Student: The target is a Cyanovirin-N domain-containing protein from Fusarium: MMKRIAVFICLLGSTAAAIDRSCVDIKFDSSTNTLSGRCLPYDNSGYLPTALDLDRCFGYDGKELTPDGKNFSDSCNNCRMFTAPDPWWGGKIYWLGCTCDGKAEEATAPIEAAVAHEYVHNENGVLVC

The starting binder is a nanobody, numbered sequentially rather than by an antibody scheme: EVQLVESGGGLVQPGGSLRLSCAASGRTISSYILAWYRQAPGKGRELVAGIYHSGRTPYADSVKGRFTISRDNAKNTLYLQMNSLRPEDTAVYYCVAFLLVVESPNSPEGTMIDYWGQGTLVTVSS

The two are predicted to dock like this:
């Protein structure tokens, strides 16, 4: 029982899939809204280049950037990536921030959601949502 | 900057239900990441449930399936629906708002500022 739990926790996908622990050279291109980097595949053969168009991962509902939506850039511009704490689990994670609908206050969303519900992550060397 | 006032606590029997409310003033709650924390007598504060700007809602394992966090932006109010209550849920429940602050649009780092309500007592007594 305990051995399975320990193996499950160490398995992997969760730990190896986290961007900050399995990828290097993470960058955001505000002109294309593209997240890029070099990420380790499951076999640890070396960091592989990968890019993800965040319009495939986020939408905008008129108030908030929304995961599981699409095409936030239809309403949002001047987007950027920054780091900030995860309020509940600690550590710094990547966040997306944009000016949306001409509003003065920036709309923000975590790119790496809470541990139990990772959103954008490294799947075998490929950034996916 | 934001003021938070919890209500809805009380005495309830095991298996019962309560709905906690947290009325916010000063700023709209949509500007904040929101959470419920609790503190049992003689113990530290622990996260119960949270809600991101995006609407994603993580829960502590001990309350999954029994508790539901929600918000009503029109009423500027955060809620915690607590069902199937157990004696170990006895605690003071706190409403918390986290403001993400990025000092400059070009700053690579943000910080969190936390605002706490005064708490509301929930007692689950067999």
């Amino acid at each position: 029982m305990m051995k399975r739990i320990a193996v499950f926790i160490c398995l992997l996908g969760s730990t190896a899939a986290a961007i900050d622990r399995s990828c290097v050279d993470i960058k955001f291109d505000s002109s294309t809204n593209t997240l890029s980097g070099r990420c380790l595949p499951y076999d640890n053969s070396g960091y592989l280049p990968t890019a993800l168009d965040l319009d495939r991962c986020f939408g905008y509902d008129g108030k908030e950037l929304t995961p599981d939506g699409k095409n936030f850039s239809d309403s949002c511009n001047n987007c950027r990536m920054f780091t900030a704490p995860d309020p509940w689990w600690g550590g710094k994670i990547y966040w997306l921030g944009c000016t949306c609908d001409g509003k003065a206050e920036e709309a923000t969303a975590p790119i790496e959601a809470a541990v139990a519900h990772e959103y954008v992550h490294n799947e075998n060397g490929v950034l996916v949502c | 900057e934001v003021q938070l006032v919890e209500s809805g606590g009380g005495l309830v029997q095991p298996g019962g239900s309560l709905r906690l409310s947290c009325a916010a003033s000063g700023r709209t709650i949509s500007s904040y990441i929101l959470a419920w924390y609790r503190q049992a007598p003689g113990k530290g504060r622990e996260l119960v449930a949270g809600i991101y700007h995006s609407g994603r809602t993580p829960y502590a394992d001990s309350v999954k399936g029994r508790f539901t966090i929600s918000r009503d932006n029109a009423k500027n109010t955060l809620y915690l629906q607590m069902n199937s209550l157990r004696p170990e849920d006895t605690a003071v429940y706190y409403c918390v708002a986290f403001l993400l602050v990025v000092e400059s649009p070009n700053s690579p780092e943000g910080t969190m500022i936390d605002y706490w309500g005064q708490g509301t007592l929930v007692t689950v007594s067999s």

What does the site look like?

Tutor: A target loop presents P87 and W88, and neighbouring strands carry F82 and W95. The binder's CDR3 covers those strands and hydrogen-bonds to the backbone of target T83, while CDR1, CDR2 and framework residue L47 gather around target W88. Nothing here is measured; every structure and outcome is predicted.

Student: Can I order F98K without worrying about losing binding?

Tutor: Yes, binding is predicted to improve, and this candidate becomes the reference for comparison. In CDR3, F98 rests against target P87. Lysine keeps that contact, reaches target W88 and hydrogen-bonds to the P87 backbone, while binder Y52 gains a hydrogen bond to W88. A flexible chain with a polar tip seems to suit a loop offering both rings and backbone oxygens.

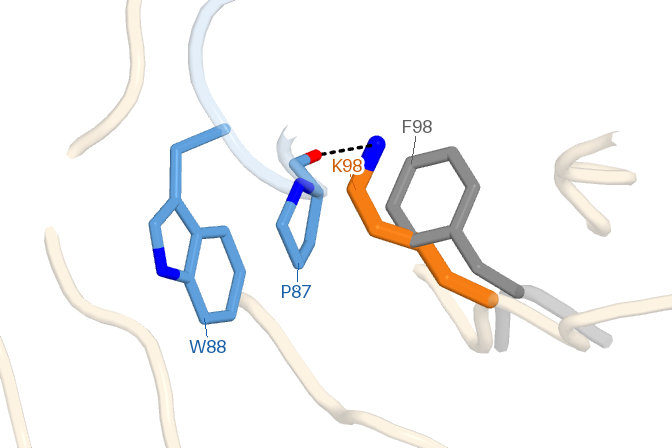
F98K beside target P87 and W88, with the old side chain gray, the new one orange and target residues blue. Only one of the repeated predictions is pictured each time, with dashes for its possible hydrogen bonds; the text counts only contacts that most of the models share.

Student: Does P58I retain, exceed or fall short of the reference's binding?

Tutor: It is predicted to exceed it, so the reference now carries F98K/P58I. The CDR2 proline touches target W88, whereas isoleucine spans both W88 and W89. That wider hydrophobic contact apparently outweighs a lost salt bridge between binder R56 and target E118.

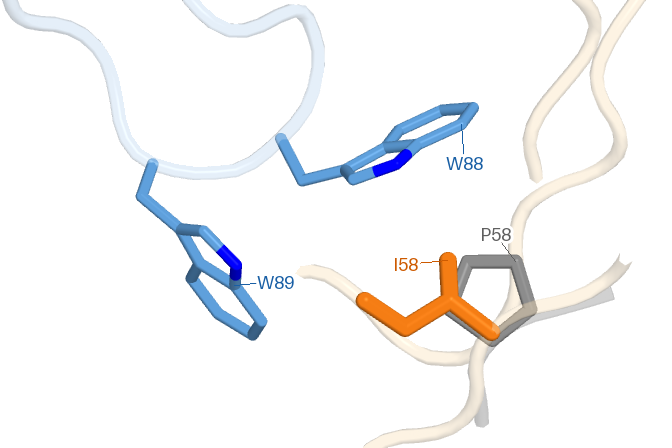
P58I with target W88 and W89.

Student: Which better describes the G50V candidate, a stronger binder or a weaker one?

Tutor: A weaker one, as modelled. G50 in CDR2 only grazes target W88. Valine presses against that ring, but binder I33 and Y52 lose their hold on it. The space beside the glycine probably lets the tryptophan settle among its other partners.

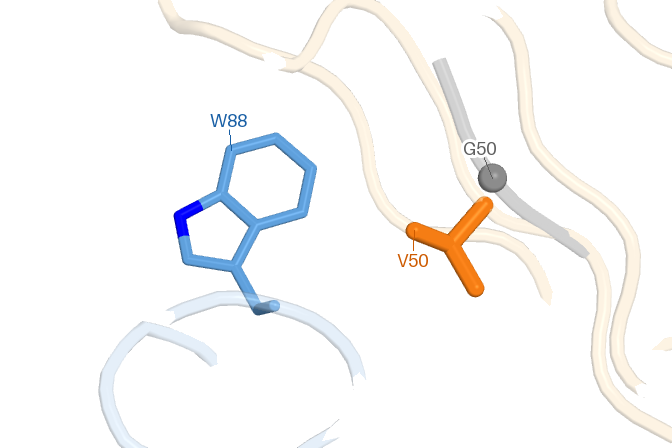
G50V next to target W88.

Student: Does V102D disrupt association with the target?

Tutor: Yes, association is predicted to suffer. This CDR3 swap trades packing against target F82 for a salt bridge with target R80, but also brings a negative charge near target E106. Repulsion and lost hydrophobic contact likely cost more than the bridge returns.

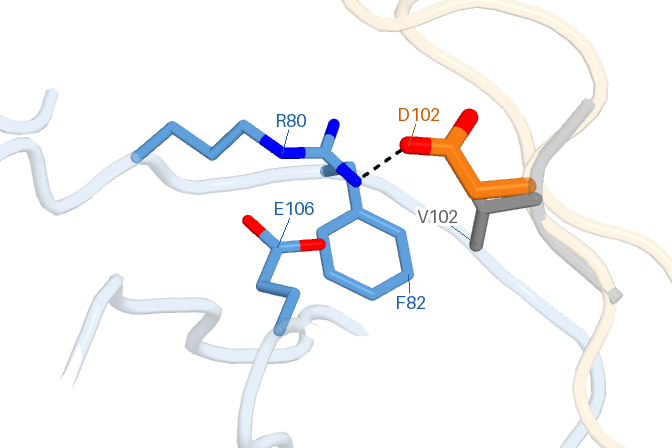
V102D among target R80, F82 and E106.

Student: Is the binder worse than the reference after M112V?

Tutor: Yes, its computed binding is worse. M112 in CDR3 stretches across target P85, P87 and W95, while valine reaches only P85. Binder I58 also loses target W89. Methionine's length appears to matter for bridging this patch.

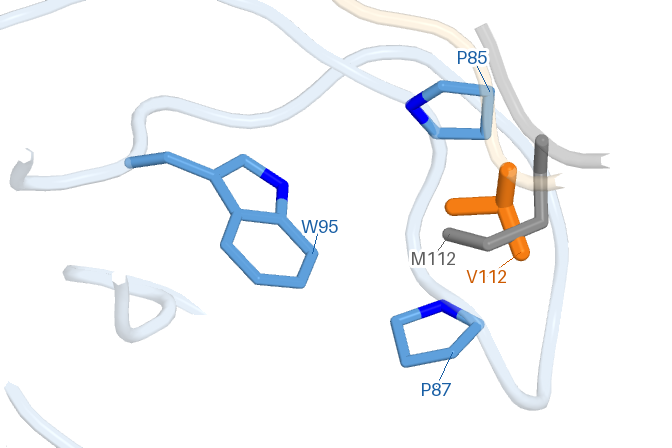
M112V with target P85, P87 and W95.

Student: In short, what is the expected effect of G50E?

Tutor: It is expected to diminish binding greatly. Unlike glycine, glutamate lies against target P87 and W88, and it separates binder I33 and Y52 from W88 as valine does. New polar contacts from binder H53 to target E64 and binder R56 to target E118 do not compensate. Placing a charge among nonpolar rings plausibly adds to the crowding penalty.

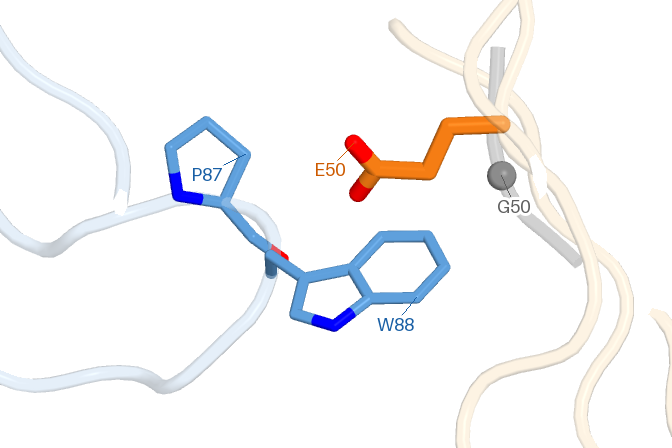
G50E beside target P87 and W88.

Student: Can I order Y52N and expect to keep binding?

Tutor: No, predicted binding drops. Y52 in CDR2 contacts target P87, W88, P110 and Y119, with hydrogen bonds to W88 and Y119. Asparagine keeps only the bond to Y119, and binder K98 loses target W88. A small amide seems a poor substitute for the ring's broad surface.

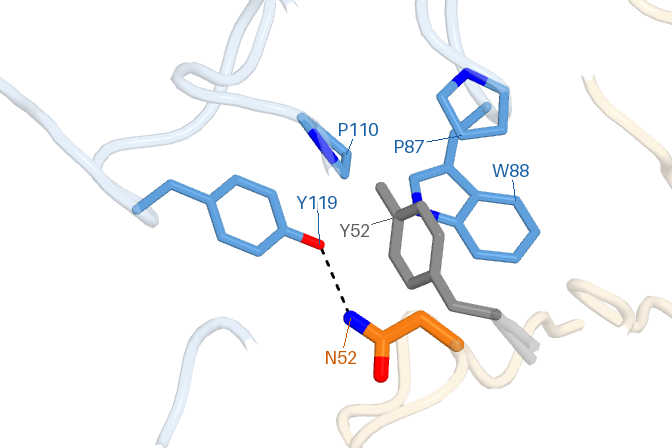
Y52N with target P87, W88, P110 and Y119.

Student: Does A35L/Y52F match, exceed or fall short of the reference?

Tutor: It falls short in predicted binding. Leucine in CDR1 reaches target W88, which alanine hardly meets. Phenylalanine keeps target P87 and P110 but loses W88 and Y119, having no hydroxyl to bond with them. Binder I58 and K98 also lose tryptophan contacts. Either swap, or both, could be responsible.

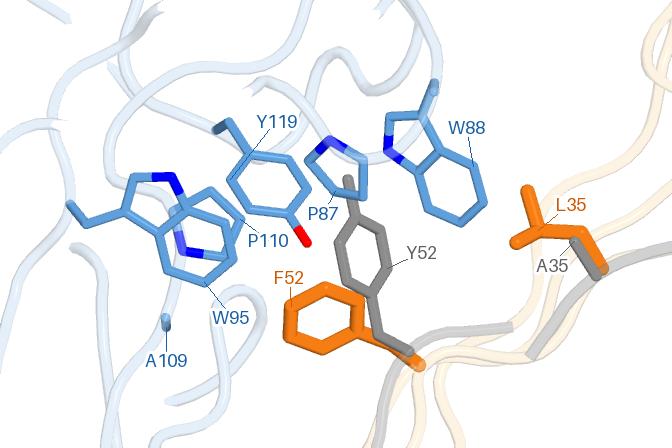
A35L/Y52F amid target P87, W88, P110 and Y119.

Student: Is the G110F candidate a stronger binder or a weaker one?

Tutor: A far weaker one, by prediction. G110 in CDR3 pairs its backbone with that of target T83. Phenylalanine preserves this bond and adds contact with target R80 and F82, but binder V102 loses F82 and binder S107 loses its backbone hydrogen bond to R80. The ring seems to displace its own neighbours.

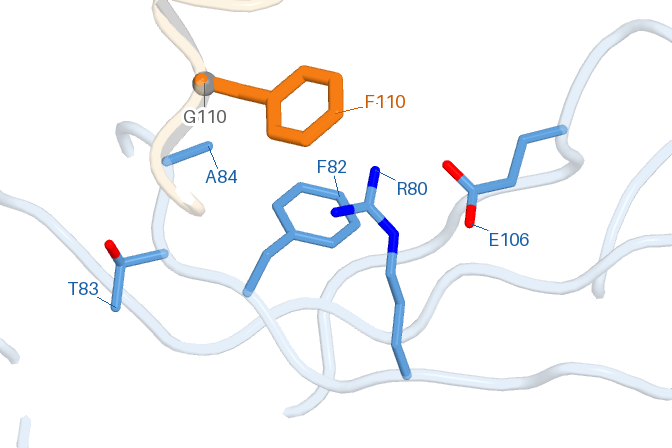
G110F with target R80, F82 and T83.

Student: Does G110V disrupt association?

Tutor: Yes, severely, in the prediction. Valine touches target F82 and A84, but the backbone bond to target T83 disappears, and binder V102 again loses F82. Even a modest side chain appears too much where the chains run so close.

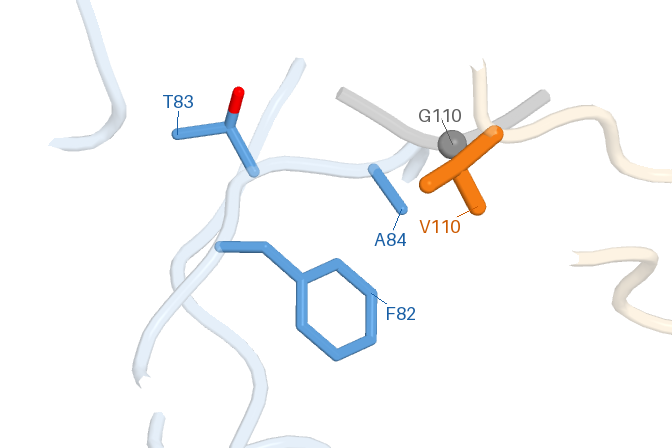
G110V beside target F82, T83 and A84.

Student: Does L100I leave the binder worse than the reference?

Tutor: Yes, it is modelled to bind worse. L100 in CDR3 sits against target F82, W95 and T108. Isoleucine keeps both aromatics and exchanges T108 for target A84. The different branching may fit less well, though the contacts alone do not explain the drop.

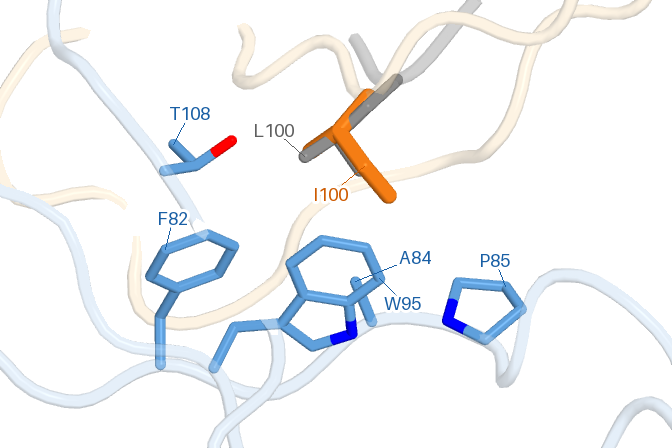
L100I among target F82, A84, W95 and T108.

Student: For my report, what effect should I expect from I51L?

Tutor: Essentially no effect on binding is expected, and the reference stays F98K/P58I. Either residue at this CDR2 position only brushes target W88, so there is little contact to alter.

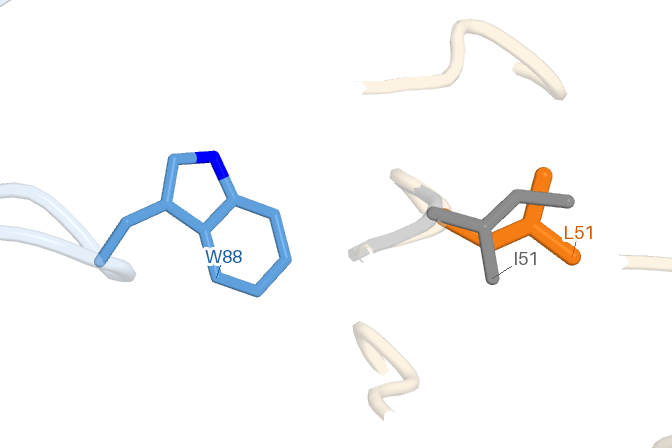
I51L with target W88.

Student: Can I order S54N/R56P without sacrificing binding?

Tutor: Yes, predicted binding improves greatly, and both CDR2 swaps join the reference. S54 skims target E64, L65 and P67, whereas asparagine rests on E64 and hydrogen-bonds to the L65 backbone. Proline gives up arginine's salt bridge to target D68 and contact with target Y119, lying against P67 instead. Binder H53 leaves E64 to hydrogen-bond with target T108, and binder I58 gains target V115. The loop may be seated better as a whole, but neither swap can be credited alone.

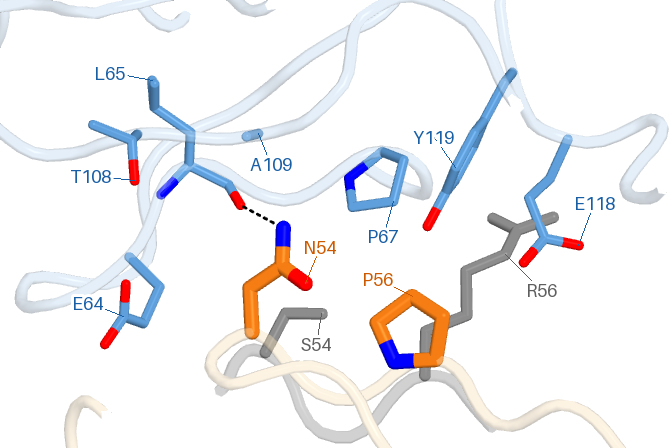
S54N/R56P with target E64, L65, P67, T108 and Y119.

Student: Does H53Y/S107Q retain, exceed or fall short of this new reference's binding?

Tutor: It is computed to fall far short. In CDR2, tyrosine trades histidine's hydrogen bonds to target T108 for contact with target E64, which binder N54 loses. In CDR3, glutamine finds no lasting partner, and the backbone bond from position 107 to target R80 goes, as does one from binder P108 to target T83. Both loops lose hydrogen bonds, so the cause could lie in either.

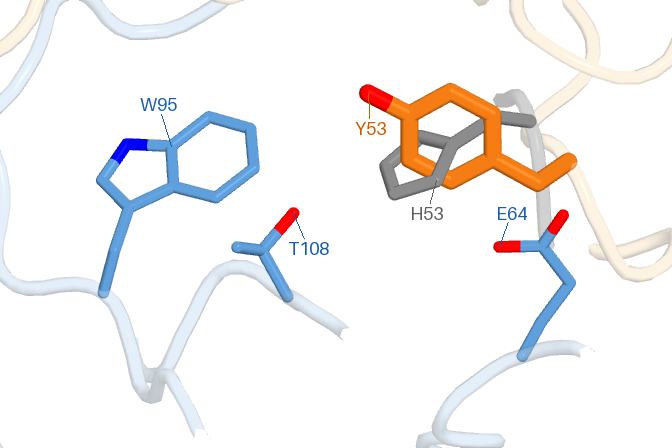
H53Y beside target E64, W95 and T108.

Student: Which describes N54D/L100F, stronger or weaker?

Tutor: Much weaker, as predicted, and the binder shifts on the target. Position 54 leaves target E64 and L65 for A113 and Y119, perhaps because aspartate repels E64 and lacks asparagine's hydrogen-bond donor. Phenylalanine keeps target F82 and W95 but exchanges T108 for A84. Binder Y52 also loses target P87 and P110. The two swaps' effects cannot be separated.

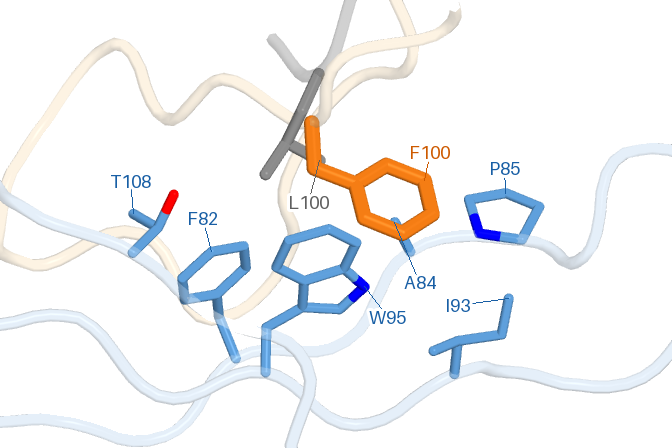
L100F among target F82, A84, W95 and T108.

Student: Does L100I/G110I interfere with association?

Tutor: Yes, modelled association is badly disrupted. I100 keeps only target W95 of leucine's partners. I110 meets target F82 and A84 but loses the backbone bond to target T83, and binder S107 and P108 lose their bonds to that strand too. This fits the crowding inferred at position 110, although L100I is also unfavorable alone on the earlier reference.

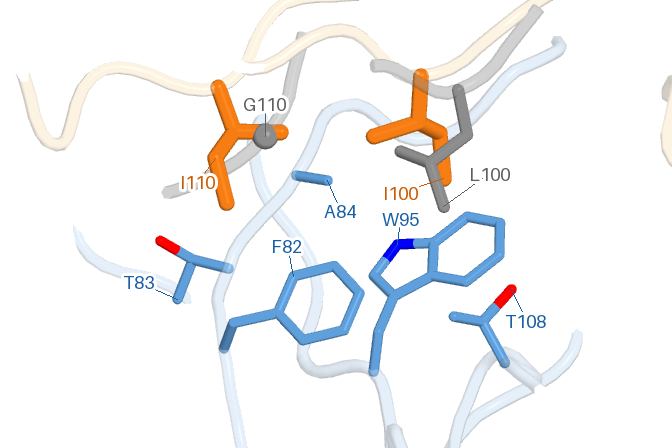
L100I/G110I with target F82, T83, A84, W95 and T108.

Student: Is the binder any worse after H53V?

Tutor: Yes, it is predicted to bind far worse. Histidine hydrogen-bonds to both the side chain and backbone of target T108. Valine's side chain can do neither and leans on target E64, which binder N54 loses. Tyrosine shows the same pattern, suggesting that histidine's particular bonding geometry matters.

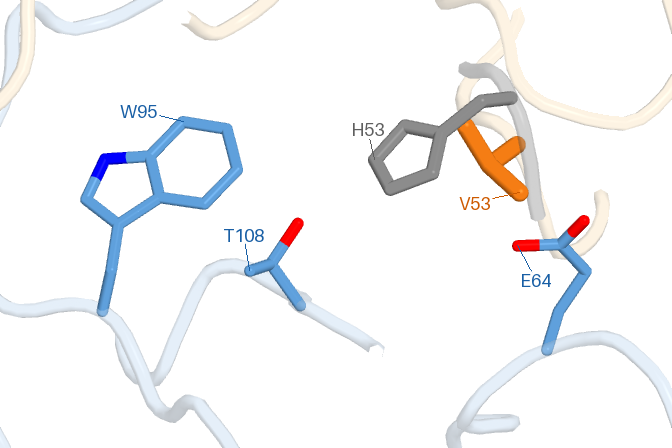
H53V beside target E64, W95 and T108.

Student: Briefly, what is the expected effect of I58V?

Tutor: Binding is expected to stay about the same, so the reference keeps isoleucine. Valine holds target W88 but lets go of W89 and V115. The contacts do not explain this tolerance, which cautions against attributing isoleucine's advantage over proline solely to W89.

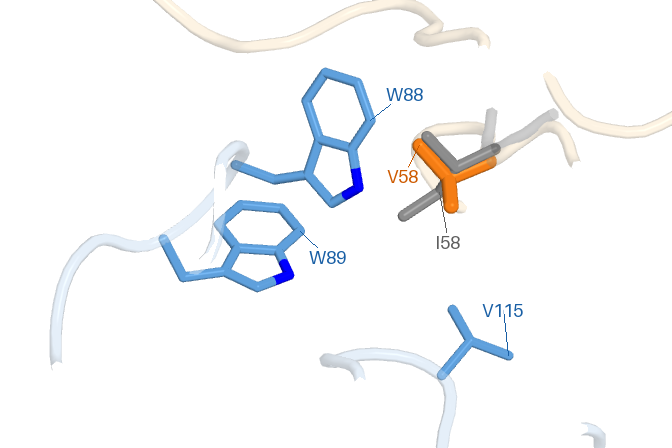
I58V with target W88, W89 and V115.

Student: Which candidate is best overall?

Tutor: The one carrying S54N/R56P/P58I/F98K. It is predicted to bind far better than the start, with a confidently modelled interface. Its sequence is: EVQLVESGGGLVQPGGSLRLSCAASGRTISSYILAWYRQAPGKGRELVAGIYHNGPTIYADSVKGRFTISRDNAKNTLYLQMNSLRPEDTAVYYCVAKLLVVESPNSPEGTMIDYWGQGTLVTVSS

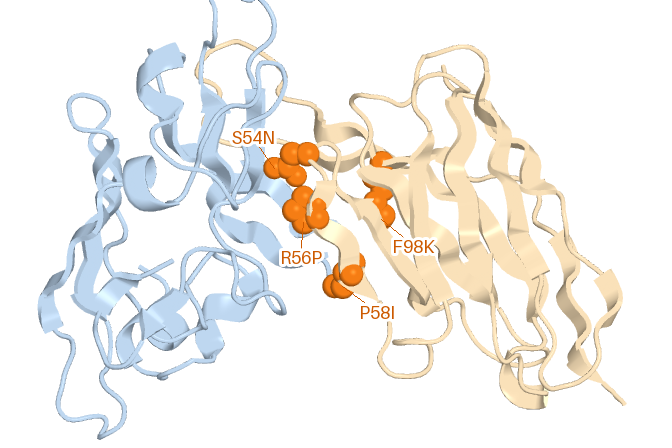
The whole final complex, with the target pale blue, the binder pale orange and side chains that differ from the start as orange spheres.

Student: What does this target want from a binder?

Tutor: The predictions favor surrounding target P87 and W88 with side chains that both pack and hydrogen-bond, namely binder Y52 and K98, supported by isoleucine or valine at 58. Over target F82, P85 and W95, they favor hydrophobic residues of suitable shape and reach: binder L100, V102 and M112. In CDR2, they favor H53 bonding to target T108, with the N54/P56 pair against target E64, L65 and P67.

They also favor glycine at binder positions 50 and 110, apparently to leave room for target W88 and for backbone pairing with target T83. They disfavor bulk at those glycines, a negative charge at binder 102, and shortening binder Y52 or M112. A new contact is worth judging alongside whatever its neighbours lose.